# An antibody Fv against a bacterial DUF3565 protein

A tryptophan on a strand of the target offers a broad, flat ring for a binder to lean on. Along with a methionine, a leucine and a polar stretch of helix, it makes up our site on a bacterial DUF3565 domain-containing protein.

Target sequence: MPEYCVNKNLDSQGKNHEVHRLDQHRRKDGTFGYCRWLPKKENQVELGWHLGCAQAVQKSKREHFANSDGCFHCSEECHEG

Starting antibody: VH: DVQLQESGPSLVKPSQTLSLTCSVTGDSVTRNFYSWIRKFPGNRLEYMGFVSDSGKTYYNPSLKSRISITRDTSKNQYYLDLNSVTTEDTATYYCANLLGEYWGQGTLVTVSA VL: DIVLTQSPATLSVTPGNSVSLSCRASQSVFSDLHWYQQKSHESPRLLIKYASTRVSGIPSRFSGSGSGTDFTLSINSVETEDFGMYFCQQVFDMPWTFGGGTKLEIK

The two are predicted to dock like this:
């Protein structure tokens, strides 16, 4: 059960605010560590502890950014693009 | 075959610290999240908080200044300390895993002068 | 905090009949709602997770439905061992909260 954050800044396409998990995990390429696409700490809006990215994205949409989306790399099951 | 068991005093005086132990068998406190939940007279349940597999904690804001949840990995135990208790802290206290799949039997703690 | 309102507070039923228990959330919890049973002098028992997923070992007469703010636990053909308290819990946002419970009793 990780903590999550959402990026205050839009993604590279200027479209969505991405939600990231804040724990160490096995990345898609098999390495272990934090998401490589985490924003700097000052650009993170804390979402708190959630059972999964779906809950974190919905909290972000309700409380912060309606155009919240899961990070493709650390929250792929919640990534819509 | 995961089993949890609460232990500690059944009677605590007001202003004292309520201290309980959860003993875990068949699972590891360093690999899983563990919670404390209490049930008041009148069937009201309150989620008190948890300790994570990394040792980080979450506390219900209603208890924030009074609650501490800790663990001892060598004994496979985790602990609840609730400071400055009043009669309103009288409840049955449960330990459970995070998802609520396994619960201890519960222990009634009465706060009385 | 997200408030869960359970109704009715008490439900009297003859064994063999079917019942539905209601849980209503003060805001959407999507499908992040669990159902527990608690009999006298026992610990809570998880029945349904994530609104509709029956936990392994729970009889098929128990089912859950709903999403958003309105949730239902259904018990088809109630048996004598089913009497006791039933609680819903939301796990969408911290602090996690429980409903006030429904007492299922024999009539």
């Amino acid at each position: 059960m990780p903590e999550y954050c959402v990026n205050k800044n839009l993604d590279s396409q200027g479209k969505n605010h991405e939600v990231h998990r804040l724990d160490q995990h096995r990345r898609k390429d098999g390495t272990f560590g934090y998401c490589r696409w985490l924003p700097k700490k000052e650009n993170q809006v804390e979402l708190g502890w959630h059972l999964g990215c779906a809950q974190a994205v919905q909290k972000s949409k309700r409380e912060h950014f309606a155009n919240s989306d899961g990070c493709f790399h650390c929250s792929e099951e919640c990534h819509e693009g | 075959d995961v089993q949890l068991q609460e232990s500690g005093p059944s009677l605590v005086k007001p202003s004292q610290t309520l201290s309980l132990t959860c003993s875990v068998t068949g699972d590891s406190v360093t690999r899983n999240f563990y919670s404390w939940i209490r049930k008041f007279p009148g069937n009201r349940l309150e989620y008190m908080g948890f300790v994570s597999d990394s040792g980080k904690t979450y506390y219900n804001p209603s208890l924030k200044s009074r609650i501490s949840i800790t663990r001892d990995t060598s004994k496979n135990q985790y602990y609840l300390d609730l400071n400055s208790v009043t009669t309103e802290d009288t409840a049955t206290y449960y330990c459970a895993n995070l998802l609520g799949e396994y619960w201890g039997q519960g222990t009634l703690v009465t706060v009385s002068a | 905090d997200i408030v869960l309102t359970q109704s009715p507070a008490t439900l009297s039923v003859t064994p063999g009949n079917s019942v539905s228990l209601s849980c209503r959330a003060s805001q959407s919890v999507f499908s992040d709602l669990h159902w527990y049973q608690q009999k006298s002098h026992e610990s809570p028992r998880l029945l349904i997770k994530y609104a509709s997923t029956r936990v392994s070992g729970i009889p098929s007469r128990f089912s859950g439905s709903g999403s958003g703010t309105d949730f239902t636990l259904s018990i088809n053909s109630v048996e004598t061992e089913d009497f006791g308290m039933y609680f819903c819990q939301q796990v969408f946002d911290m602090p996690w909260t429980f409903g006030g419970g429904t007492k299922l009793e024999i009539k």

Numbering runs sequentially along each chain, and antibody residues are marked heavy or light. All structures and effects on binding here come from computation, not from measurement.

At the outset, heavy Phe33, Phe50, Ser52, Lys56 and Tyr58 gather around target Trp49, and heavy Lys56 forms a salt bridge with target Glu3. Both chains reach target Met1, while the light chain also covers target Leu51 and the helical Gln55, Gln58 and Lys59. Each change is made on, and compared with, the best design so far.

## 1. Light Ser28Asn

Is binding to the target enhanced by light Ser28Asn?

Prediction: No, it is diminished. Light Ser28, in CDR-L1, only grazes target Arg62. An amide could in principle accept a hydrogen bond from arginine, but the variant cannot be placed confidently on the target, so there is no evidence of one. We keep serine.

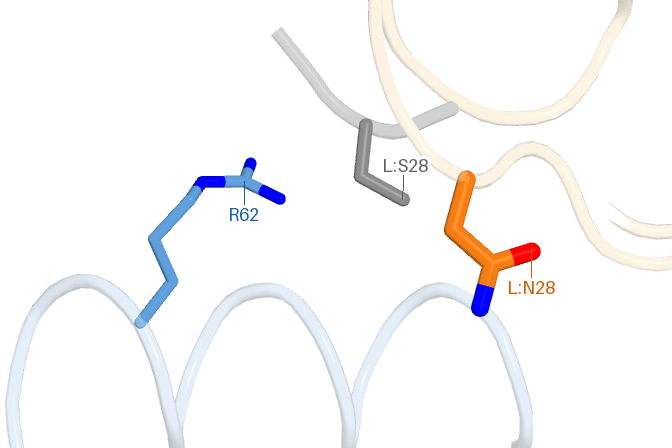
Light Ser28Asn beside target Arg62, with the old side chain gray, the new one orange and target residues blue. Only one of the repeated predictions is pictured each time, with dashes for its possible hydrogen bonds; the text counts only contacts that most of the models share.

## 2. Light Ser28Gln

Does light Ser28Gln leave binding unchanged?

Prediction: No, binding goes down. Glutamine gives the amide a longer reach, yet the binding pose is again uncertain. Since both amides lose to serine, this spot near target Arg62 may prefer a small side chain.

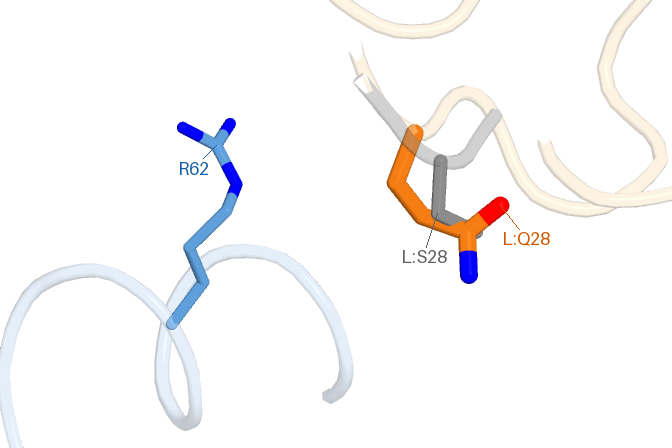
Light Ser28Gln beside target Arg62.

## 3. Heavy Phe33Arg

How is the thermodynamic favourability of binding affected by heavy Phe33Arg?

Prediction: It goes down. Heavy Phe33, in CDR-H1, rests against target Met1 and Trp49; with arginine, no dependable arrangement emerges. Arginine can stack on tryptophan, but burying its charge is costly, and this greasy patch probably suits a neutral ring better.

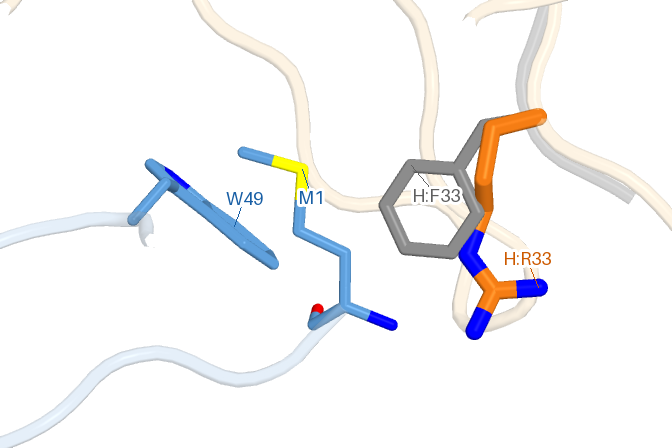
Heavy Phe33Arg laid onto the earlier design's pose, with target Met1 and Trp49.

## 4. Heavy Ser52Trp

Does heavy Ser52Trp weaken or strengthen binding to the target?

Prediction: It weakens binding. Heavy Ser52, in CDR-H2, already touches target Trp49, so a bulky indole may simply lack room. That remains an inference, because the variant's position on the target is unresolved.

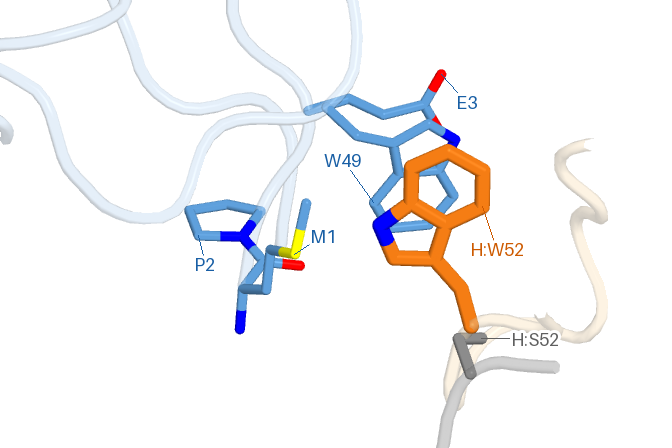
Heavy Ser52Trp laid onto the earlier design's pose, with target Met1, Pro2, Glu3 and Trp49.

## 5. Heavy Leu99Ala

Might the heavy Leu99Ala variant be expected to bind more poorly?

Prediction: Yes, poorer binding is expected. Heavy Leu99, in CDR-H3, just brushes target Leu51, and the alanine version has no reliable pose. So light a contact hardly explains the loss; perhaps the leucine also supports its own loop.

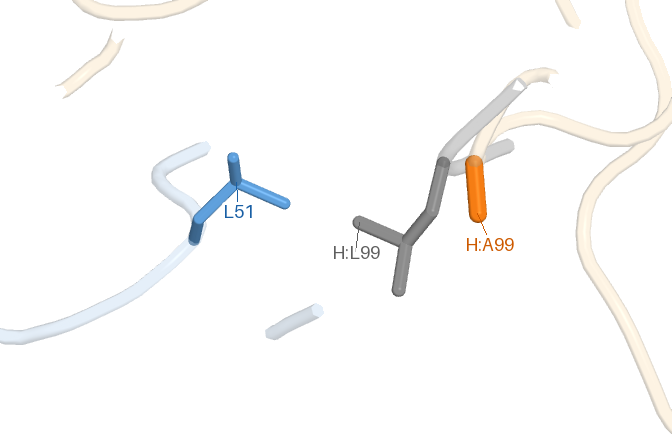
Heavy Leu99Ala near target Leu51.

## 6. Light Tyr50His

Would ordering light Tyr50His give us a better binder than we have now?

Prediction: No, a worse binder. Light Tyr50, in CDR-L2, lies against target Leu51. Histidine is smaller and more polar, plausibly a poorer cover for a leucine, though the modelled complex is too uncertain to show its contacts.

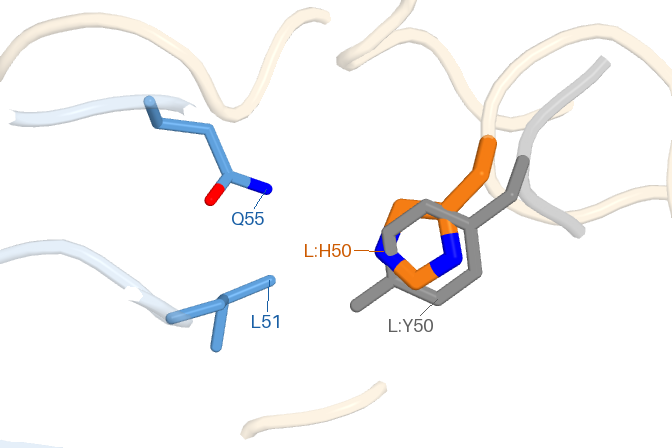
Light Tyr50His with target Leu51 and Gln55.

## 7. Light Phe30Asp

Is binding enhanced by light Phe30Asp?

Prediction: No, it is diminished. Light Phe30, in CDR-L1, presses on target Gln58. Aspartate might seem attractive with target Arg62 nearby, but no convincing pose results. The ring's broad surface is likely worth more here than a possible charge pair.

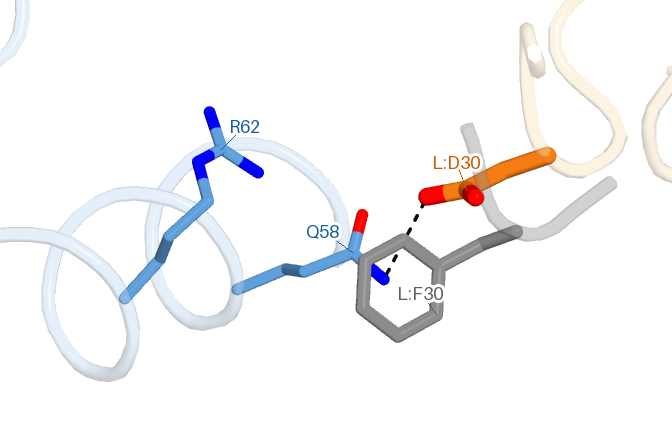
Light Phe30Asp with target Gln58 and Arg62.

## 8. Light Phe92Tyr

Does light Phe92Tyr leave binding unchanged?

Prediction: No, binding goes down. Light Phe92, in CDR-L3, sits against target Gln55 and Gln58. Tyrosine adds only a hydroxyl, yet the antibody's placement becomes doubtful. That group may be crowded, or shed water without finding a partner. The starting antibody is still the best design so far.

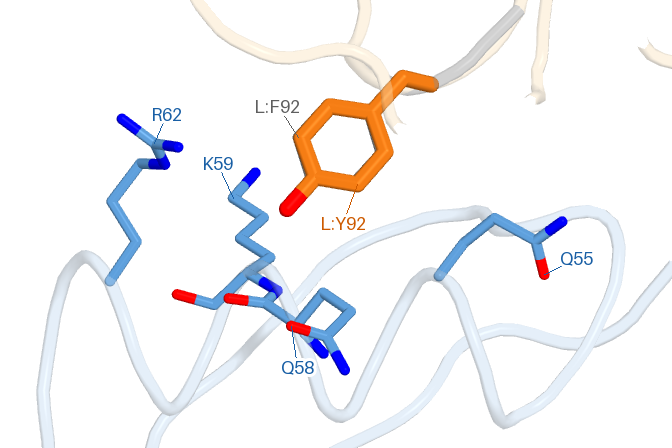
Light Phe92Tyr laid onto the earlier design's pose, with target Gln55, Gln58, Lys59 and Arg62.

## 9. Heavy Val29Ile

How is the favourability of binding affected by heavy Val29Ile?

Prediction: It goes up. Neither valine nor isoleucine at this CDR-H1 position makes steady contact with the target, so contacts cannot explain the gain. The extra carbon may fill space beneath the loop that carries heavy Phe33. We carry heavy Ile29 forward.

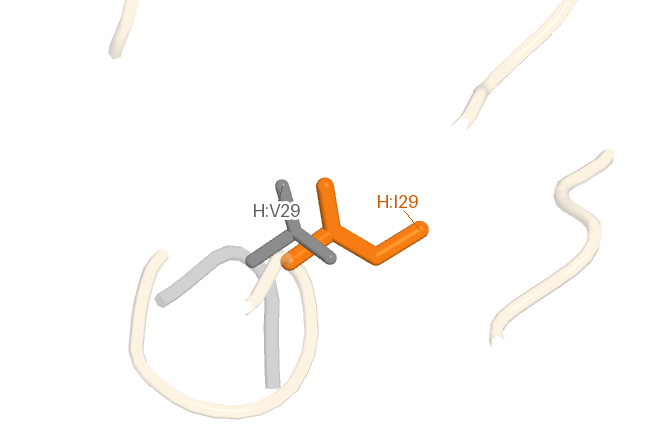
Heavy Val29Ile, with no target residue close enough to draw.

## 10. Heavy Tyr34Trp

Does heavy Tyr34Trp weaken or strengthen binding?

Prediction: It strengthens binding. This CDR-H1 residue also has no lasting contact with the target, before or after. A larger ring could brace the neighbouring heavy Phe33 from within the antibody, but that is conjecture. Heavy Trp34 joins Ile29 in the best design so far.

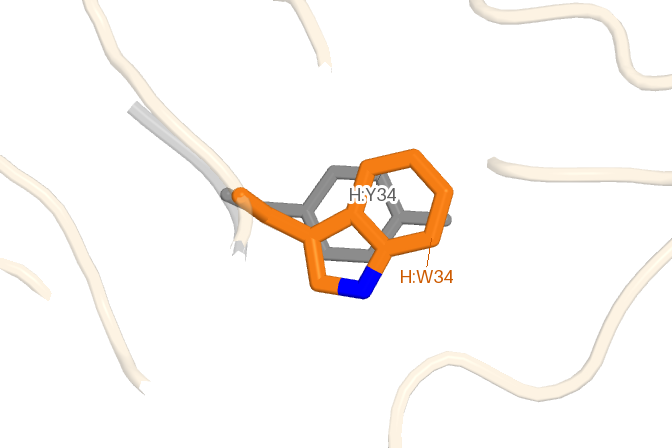
Heavy Tyr34Trp, with no target residue near enough to show.

## 11. Light Asp93Gly

Might the light Asp93Gly variant be expected to bind more poorly?

Prediction: Yes, much poorer binding is expected. Light Asp93, in CDR-L3, forms a salt bridge with target Lys59 while lying near the like-charged target Glu63. Glycine removes both attraction and repulsion, and leaves no trustworthy pose. The salt bridge apparently outweighs the repulsion, although glycine may also loosen the loop. Aspartate stays.

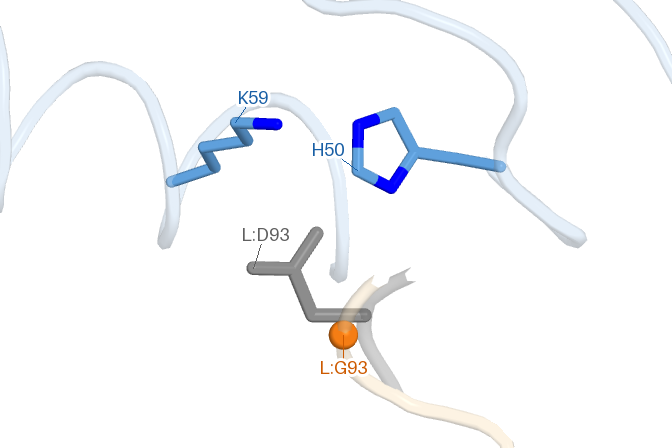
Light Asp93Gly laid onto the earlier design's pose, with target His50 and Lys59.

## 12. Light Val55Ala

Would ordering light Val55Ala give us a better binder?

Prediction: No, a roughly equivalent one. Neither side chain at this CDR-L2 position steadily touches the target, and trimming it seems to matter little. We retain valine.

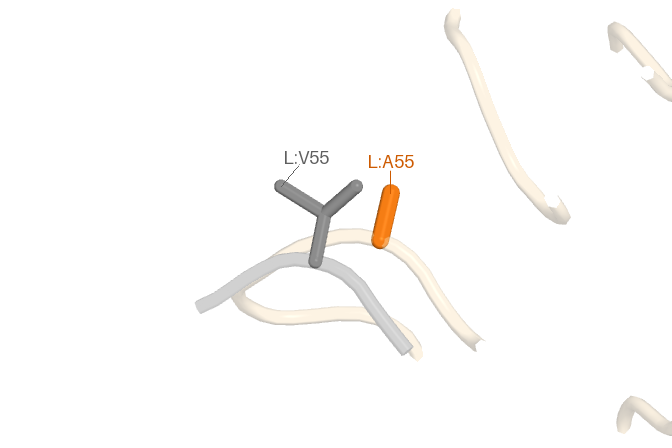
Light Val55Ala, with no target residue within drawing range.

## 13. Heavy Phe50Trp

Is binding enhanced by heavy Phe50Trp?

Prediction: No, it is greatly diminished. Heavy Phe50, in CDR-H2, nestles against target Met1 and Trp49. Tryptophan keeps the aromatic character, but the complex can no longer be modelled with confidence. The likely trouble is extra bulk in a space that phenylalanine already fills.

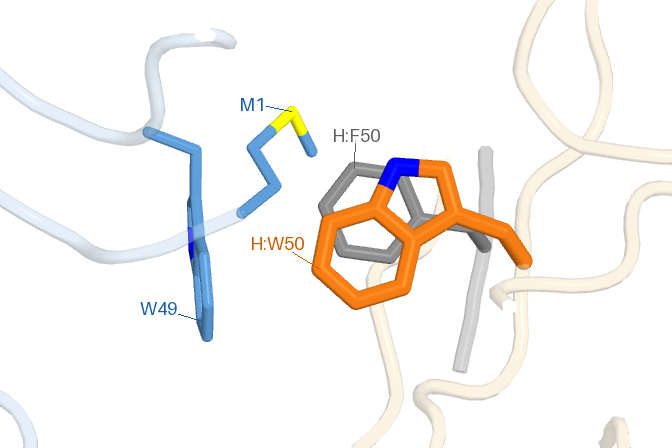
Heavy Phe50Trp with target Met1 and Trp49.

## 14. Light Val91Leu

Does light Val91Leu leave binding unchanged?

Prediction: No, binding goes up. Light Val91, in CDR-L3, sits against target Leu51, whereas the leucine merely skims it. Elsewhere, light Gln27 gains contact with target Arg62. The benefit may therefore come from a small shift in how the light chain sits, rather than from tighter local packing. We carry light Leu91 forward.

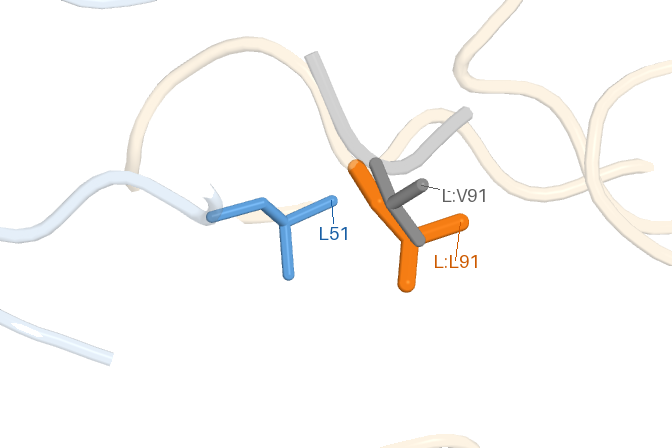
Light Val91Leu beside target Leu51.

## 15. Light Leu91Trp

How is the favourability of binding affected by light Leu91Trp?

Prediction: It falls sharply. Tryptophan makes fuller contact with target Leu51 than leucine does, but light Trp96 loses its own contact with that residue. The new ring seems to crowd out an existing partner, suggesting room for a medium aliphatic side chain but not an indole. Leucine stays.

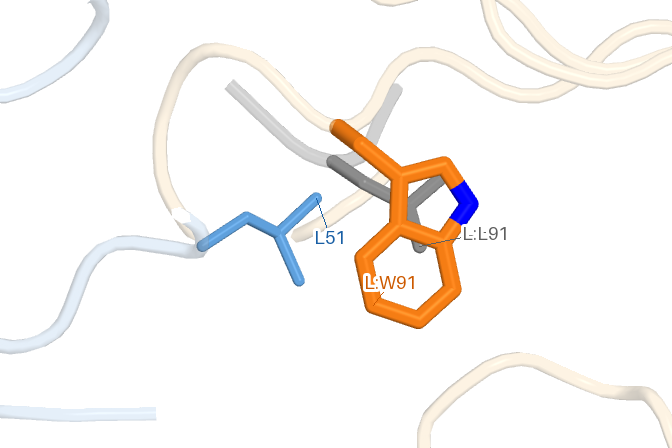
Light Leu91Trp beside target Leu51.

## The resulting antibody

The best design overall combines heavy Val29Ile, heavy Tyr34Trp and light Val91Leu. It is predicted to bind far better than the start, although its modelled interface is only moderately certain.

Final antibody: VH: DVQLQESGPSLVKPSQTLSLTCSVTGDSITRNFWSWIRKFPGNRLEYMGFVSDSGKTYYNPSLKSRISITRDTSKNQYYLDLNSVTTEDTATYYCANLLGEYWGQGTLVTVSA VL: DIVLTQSPATLSVTPGNSVSLSCRASQSVFSDLHWYQQKSHESPRLLIKYASTRVSGIPSRFSGSGSGTDFTLSINSVETEDFGMYFCQQLFDMPWTFGGGTKLEIK

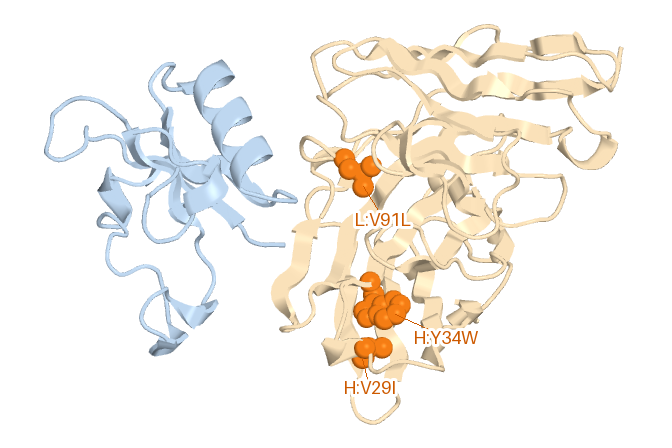
The whole final complex, with the target pale blue, the binder pale orange and side chains that differ from the start as orange spheres.

## What does this target want?

Around target Met1 and Trp49, the predictions favor a close-fitting, largely hydrophobic cover. Heavy Phe33 and Phe50 touch both. Heavy Lys56, heavy Tyr58 and light Met94 meet target Trp49, heavy Leu98 meets target Met1, and light Trp96 spans target Met1 and Leu51.

Along the helix, they favor phenylalanines at light 30 and 92 against the target's glutamines, and aspartate at light 93 opposite target Lys59. The final model also has hydrogen bonds from light Asp32 to target Gln55, light Gln27 to target Arg62, and the light Phe92 backbone to target His50.

The predicted gains come from modestly larger hydrophobic residues with little or no target contact: isoleucine at heavy 29, tryptophan at heavy 34 and leucine at light 91. The predictions also favor keeping light Ser28, light Tyr50 and heavy Leu99. They argue against making the contacting rings charged or more polar, removing the aspartate that pairs with target Lys59, or putting tryptophan at heavy 50, heavy 52 or light 91.